# Side-chain preferences of a nanobody against Arabidopsis OGG1

The nanobody covered a surface of helices and loops on OGG1, a DNA repair glycosylase/lyase from Arabidopsis thaliana. Lysines and arginines lined one side of this site, next to an asparagine-rich loop. All structures and binding effects described here were computed, not measured, and may be mistaken.

Target sequence: MKRPRPTSQPSISSTVKPPLSPPVTPILKQKLHRTGTPKWFPLKLTHTELTLPLTFPTGQTFRWKKTGAIQYSGTIGPHLVSLRQRPGDDAVSYCVHCSTSPKSAELALLDFLNAEISLAELWSDFSKKDPRFGELARHLRGARVLRQDPLECLIQFLCSSNNNIARITKMVDFVSSLGLHLGDIDGFEFHQFPSLDRLSRVSEEEFRKAGFGYRAKYITGTVNALQAKPGGGNEWLLSLRKVELQEAVAALCTLPGVGPKVAACIALFSLDQHSAIPVDTHVWQIATNYLLPDLAGAKLTPKLHGRVAEAFVSKYGEYAGWAQTLLFIAELPAQKTLLQSFSQPINKLDESAEVNETSCDTLKP

Starting nanobody: QVQLVESGGGLVQPGGSLRLSCAASGFTFSSYEMTWVRQAPGKGPEWIATITTAGLTMYDDSTEGRFTISRDNAKNTLYLQMTSLKPEDTALYYCARQKQSNFEDWERFDVRGPGTQVTVSS

A model of the two together, with the target as the first chain:
């Protein structure tokens, strides 16, 4: 668990009564090490346990960038890492560009990837419960649910309301720029996510000028509410990993801008709430086509959100959120095109015929 | 009856320019964020730009520097000035009203127009 950077705000008295001994090593005592020529190491996850394009550019995080044809990069606390996945390799590879230590970066990466949870075992179980899932899983292996820092996840999803991935990403890039710069890869800047204290020094007006619109009020309001939590806002968020899903969602919904869908996203992607179901229009369509056919043609309402979530849990069990995540990914335009062509196996020979133009307009993520 | 109606599309050569308009009626235009979106055949919708109620703008990277979103609140009209057009810009362009709520929404936009076609070909 990464600790927030200590703040230098002496005018705000600590609301936490500290232990008599130092509770943790201060972040300022841990040096960051930067590597100009990174070495690549195998990660203990096979290609069937992790597929980068099915995990990172799918709307569960907005802080990871495609930094090469087969490479994604992002930050986890103070660690800046890249992942790559060569055709034919047994395991995903990683390298560390910036860290407190190489070992700490590896442990943080495995934790972030939920590496202790076997995707193969989950998908076998889901396939037995639902043959349609089995058909999709044959073509979409390695779509993992990430384990993000709760504050980082919360702020990202406050940006997501009534919004699209491209705009959300630009908003999240602004928020990220408030944190410590860790390095540049492929023309992208990477930052450690800002602390709660750093976020508290950004006014609503500053967020509005950065193009956040009405979401500016929710971000500043949520930051203020978290700072008022007993024991601190980060500890309060972390404590929600240890309560039942209904309690976690209710607690999150007390925060400005957090409704049922945003709360379910935070619960699923950062709070170990593996049965949480973020219900949106796509998930609604899946549910009415499949689990609740008597509701086909009806409009999704806030009151029906709970009905949809219960249907997924009844069908797939305590990891229903992971099953829902794959079904959602299968509806994305890129994956729909792939699935329509599944009679031709995706393999290295098909990719070897690709000739990319080196023209300039291909630099966007 | 809330309505958005786009105009100004057409056929243009690469490198050319077009100005799209979106006429809004039936609501207080100045109170809403407004967005341009495009959709090419066989592709999902692509966000182009958003303009806030205060007139501040945000652009997708692929169009920043070439496209300019603006609004005239007195005329209830949203604009998209497009320059340096490329064949990749060929799409149906539509304007949309951003939904504003204390709750996250199941629909990103509560009102959209039928769109205007832009075709860039030599």

Residues are numbered sequentially along each chain, without an antibody numbering scheme. At the outset, binder Glu33 formed salt bridges with target Arg167 and Arg215, as binder Asp61 and Glu64 did with target Lys170. The binder's third complementarity-determining region (CDR3) lay across target Asn162. Each step was compared with the best design up to that point, called the parent sequence.

## 1. Leu56Asp

Leu56Asp greatly improved predicted binding and was carried forward. In CDR2, leucine had rested against target Lys209, whereas aspartate reached Arg208 as well. The pose shifted, separating binder Met58 from target Arg167 and binder Asn102 from target Tyr218. A branched hydrophobic residue may have suited this basic patch poorly, although aspartate formed no salt bridge here.

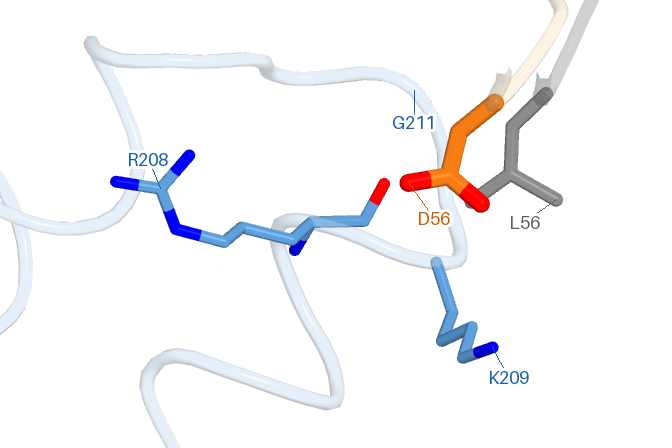
Leu56Asp beside target Arg208, Lys209 and Gly211, with the old side chain gray, the new one orange and target residues blue. These views use one predicted model apiece and draw its polar contacts as dashes; the text goes by what most predictions agree on, which may be fewer bonds.

## 2. Glu104Val and Trp106Met

When Glu104Val and Trp106Met were modeled together, the complex was about as stable as before, and the parent sequence stood. Within CDR3, position 104 moved from target Pro302 to Leu300. Tryptophan had contacted target Val279, Asp280, Leu300 and His305, while methionine lay against Lys261 and Asp280. New contacts elsewhere in the shifted pose may have offset the losses.

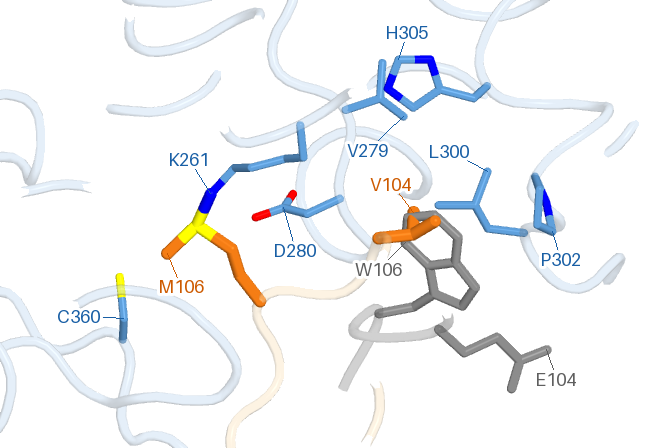
Glu104Val and Trp106Met near target Lys261, Asp280, Leu300 and Pro302, with the old binder superposed on the new pose.

## 3. Gln98Trp and Phe103Met

Gln98Trp with Phe103Met produced roughly equivalent predicted binding and was not retained. In CDR3, position 98 traded a hydrogen bond to the target's Asn162 backbone for packing along Asn162 to Asn164. Position 103, previously without a stable partner, met target Ser161, Tyr218, Gly257 and Val258. Binder Trp106 meanwhile left target Val279 and Leu300, suggesting that packing had mainly been redistributed.

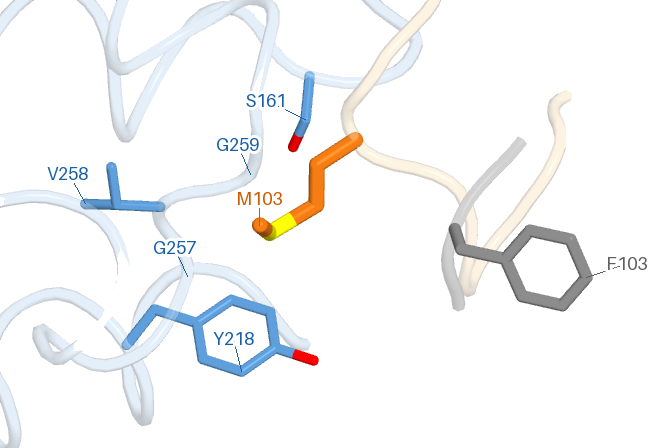
Phe103Met near target Ser161, Tyr218, Gly257 and Val258, with the old binder superposed on the new pose.

## 4. Trp106Val

Trp106Val probably made no real difference to predicted affinity, and the parent sequence was kept. Valine only grazed target Thr281, giving up tryptophan's broad packing and its backbone hydrogen bond to that residue. Either the large ring contributed less than its contacts implied, or the change in pose compensated.

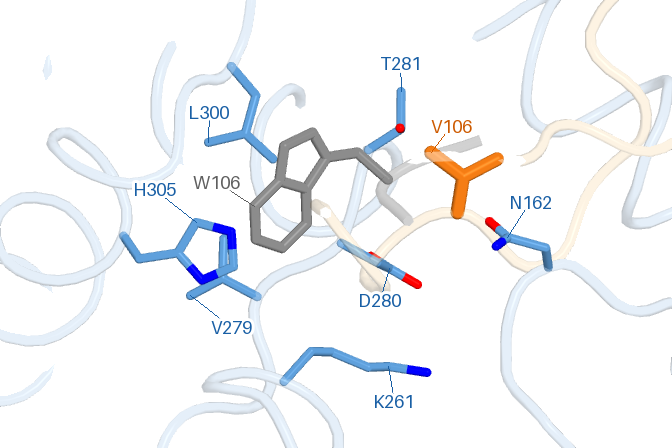
Trp106Val among target Val279, Asp280, Thr281, Leu300 and His305.

## 5. Glu104Gly and Trp106Phe

Applied to the parent sequence, Glu104Gly and Trp106Phe favored predicted binding, and both were adopted. Position 104 left target Pro302 to lie loosely beside Ser160 to Asn162 and Lys261. Phenylalanine exchanged tryptophan's partners for the target's hydrophobic Phe62 and Ile168, and binder Asp105 gained a main-chain hydrogen bond with target Asn162. Glycine's flexibility may have let the loop resettle, but neither edit could be credited alone.

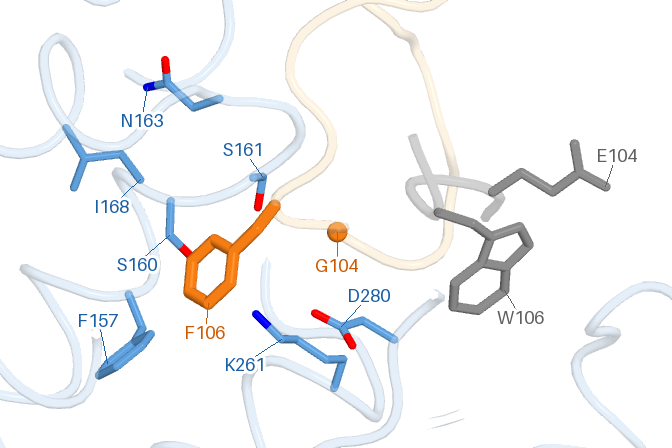
Glu104Gly and Trp106Phe near target Ser160, Ser161, Ile168 and Lys261, with the old binder superposed on the new pose.

## 6. Met58Asp

Met58Asp greatly weakened predicted binding and was rejected. This CDR2 methionine had nestled against target Lys170, Met171, Gly211 and Phe212. The variant could not be placed reliably, so its contacts offered no explanation. A short, charged side chain plausibly could not replace methionine's nonpolar packing.

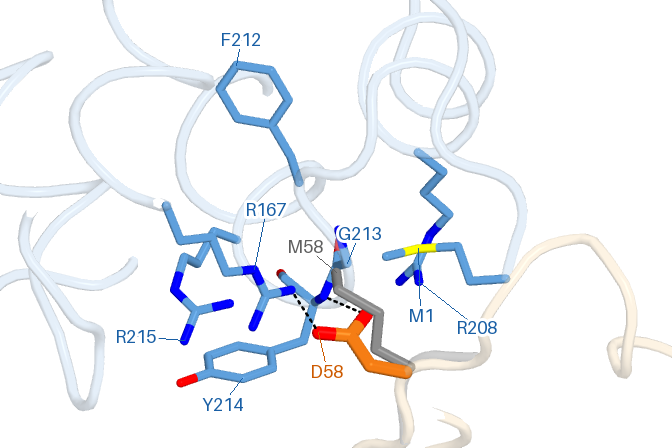
Met58Asp with target Arg167, Phe212, Gly213 and Arg215, the old binder superposed on the new pose.

## 7. Lys99Ser

When Lys99Ser was modeled, the complex was stabilized, and the edit entered the parent sequence. The CDR3 lysine had only brushed target Asn162 and Thr281. Serine hydrogen-bonded to that asparagine, and binder Asp105 added a main-chain bond with target Asn163. Removing a long, positive side chain may have eased the approach to the asparagine loop.

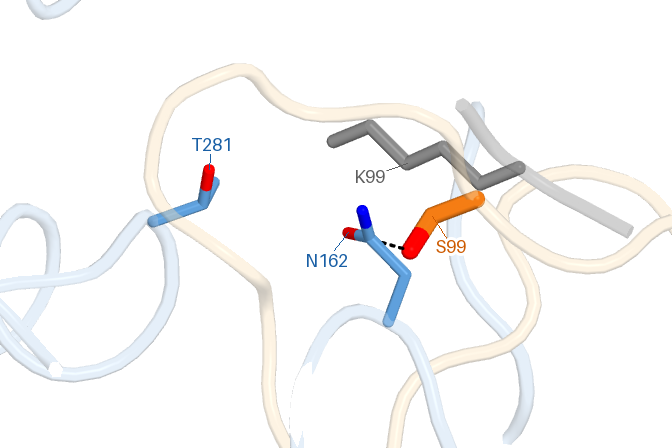
Lys99Ser beside target Asn162 and Thr281.

## 8. Asp56Met and Asn102Gln

Asp56Met and Asn102Gln produced predicted binding comparable to that of the parent sequence, and neither was kept. Methionine retained target Lys209 but lost Arg208, while glutamine gave the previously unengaged CDR3 position a contact with target Pro302. The effects may have cancelled, or negative charge at binder position 56 may have been dispensable.

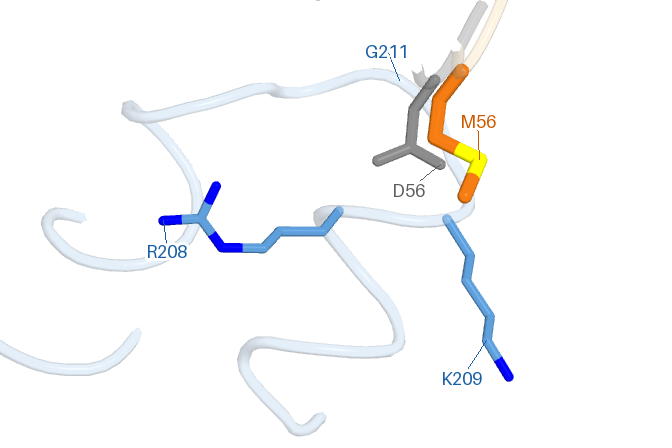
Asp56Met beside target Arg208, Lys209 and Gly211.

## 9. Gly104Thr

For Gly104Thr, the prediction was a probable loss of affinity, so glycine stayed. Threonine lay against target Pro302, away from glycine's place near Ser160 to Asn162. In the altered pose, binder Ser101 lost its backbone hydrogen bond to target Asn162, and binder Phe103 left target Asp280 and Leu300. A β-branched residue may have hindered the loop conformation that glycine allowed.

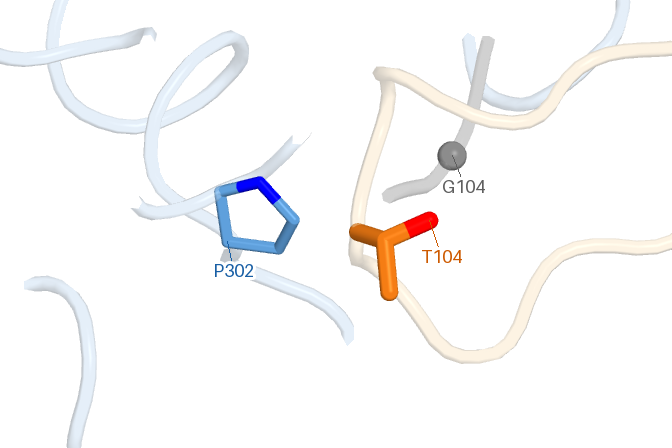
Gly104Thr beside target Pro302, with the old binder superposed on the new pose.

## 10. Asn102Asp and Arg108Asn

Applied together, Asn102Asp and Arg108Asn were predicted to be neutral for binding and were set aside. Position 102 had no persistent partner in either form. In CDR3, Arg108 had skimmed target residues including Asn163, Thr281 and His282, and asparagine remained lightly in touch with Asn163 and Thr281. Exchanging such marginal contacts apparently mattered little.

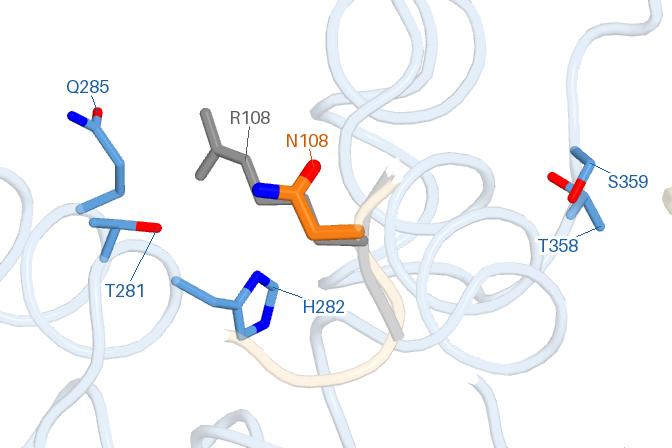
Arg108Asn near target Thr281, His282 and Gln285.

## 11. Asn102Glu and Arg108Pro

Asn102Glu with Arg108Pro slightly improved predicted binding, and both were carried forward. Glutamate just reached target Pro302, while proline replaced arginine's glancing contacts with packing along target Asn162 to Asn164. As the pose shifted, binder Phe106 gained a backbone hydrogen bond to target His282, but binder Ser99 lost its bond to target Asn162. Proline may have steadied the loop, although its effect was not isolated.

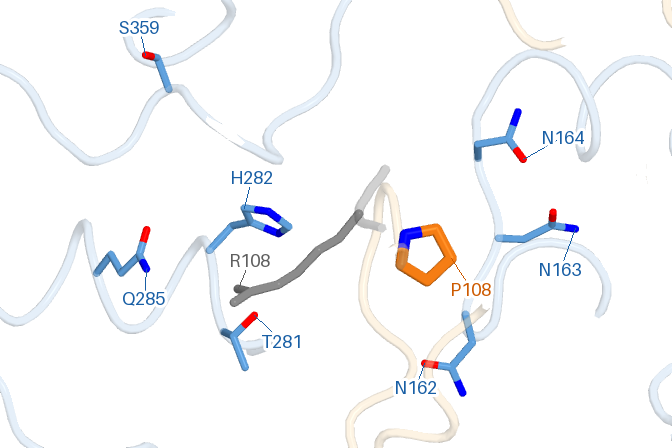
Arg108Pro near target Asn162, Asn163, Asn164 and His282.

## 12. Met58Asp

When Met58Asp was modeled in the updated parent sequence, the complex was destabilized, and methionine was retained. Aspartate still touched target Lys170 but lost Met171 and Gly211, and binder Trp47 parted from target Asn164. A neighboring positive charge apparently could not repay the lost packing.

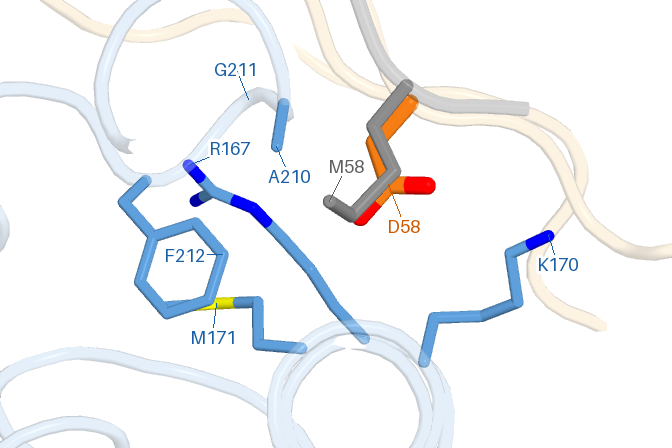
Met58Asp among target Arg167, Lys170, Met171 and Gly211.

## 13. Ser99His and Ser101Thr

Ser99His and Ser101Thr produced essentially equivalent predicted binding and were not adopted. Histidine met target Asn162 more fully than serine had, and threonine, also in CDR3, added a hydrogen bond to that residue while preserving the backbone one. Binder Phe103, however, lost target Asp280, Leu300 and Thr301, perhaps balancing these gains.

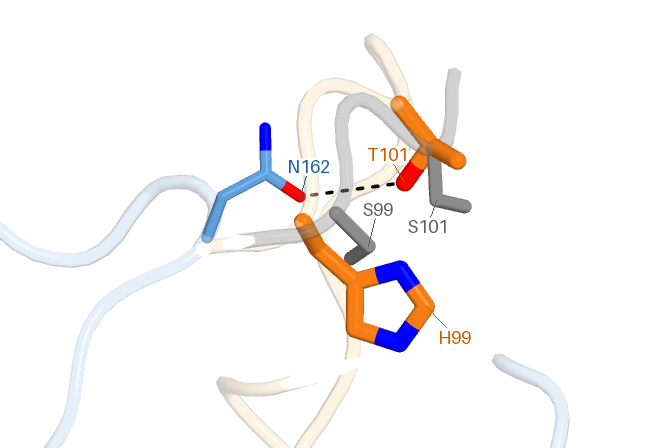
Ser99His and Ser101Thr beside target Asn162.

## 14. Phe103Asn and Gly104Ser

Phe103Asn with Gly104Ser probably left predicted affinity unchanged, and the parent sequence stood. Asparagine replaced phenylalanine's broad packing with hydrogen bonds to target Thr281, Leu300 and His305. Position 104 exchanged a backbone bond to target Lys261 for a serine bond to target Asn162, while binder Ser101 and Asp105 lost theirs to that asparagine. The new polar contacts seemed only to substitute for the old interactions.

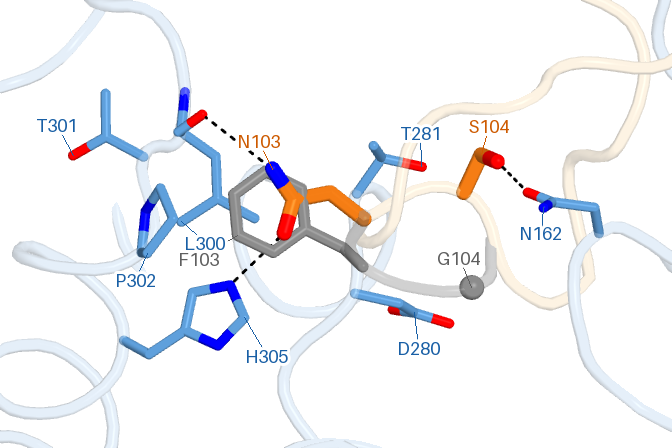
Phe103Asn and Gly104Ser near target Asn162, Thr281, Leu300 and His305.

## The resulting design and the target's preferences

The best design was that of step 11, which combined Leu56Asp, Lys99Ser, Asn102Glu, Glu104Gly, Trp106Phe and Arg108Pro. Its predicted binding was far better than that of the starting nanobody, and its interface was modeled with confidence.

Final sequence: QVQLVESGGGLVQPGGSLRLSCAASGFTFSSYEMTWVRQAPGKGPEWIATITTAGDTMYDDSTEGRFTISRDNAKNTLYLQMTSLKPEDTALYYCARQSQSEFGDFEPFDVRGPGTQVTVSS

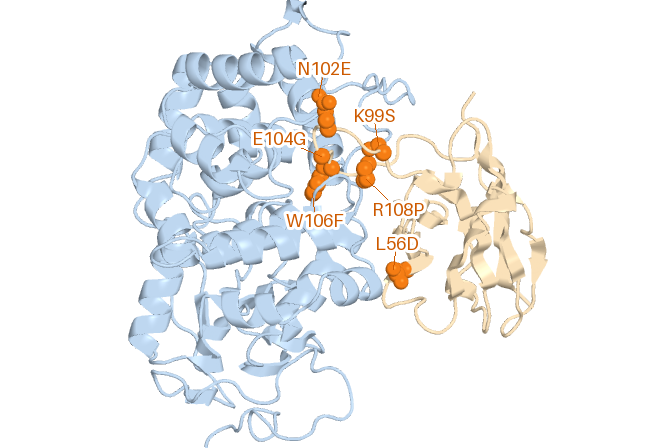
The final complex, with the target pale blue, the binder pale orange and side chains differing from the start as orange spheres.

On the target's basic helices, the favored design kept acidic binder residues at 33, 61 and 64 and the packing of Trp47, although none of these was varied. The predictions strongly preferred aspartate to leucine at binder position 56, with methionine tolerated in a paired edit. At 58 they favored methionine's long nonpolar side chain.

Against the target's Asn162 to Asn164 and Asp280 to His282, the predictions favored a CDR3 held largely by backbone hydrogen bonds. It carried serine rather than lysine at 99, glycine at 104 together with phenylalanine at 106, and, more marginally, glutamate at 102 together with proline at 108. Edits that merely traded one set of contacts for another brought no predicted benefit. The binder residues to avoid, on these predictions, were threonine at 104 and, above all, aspartate at 58.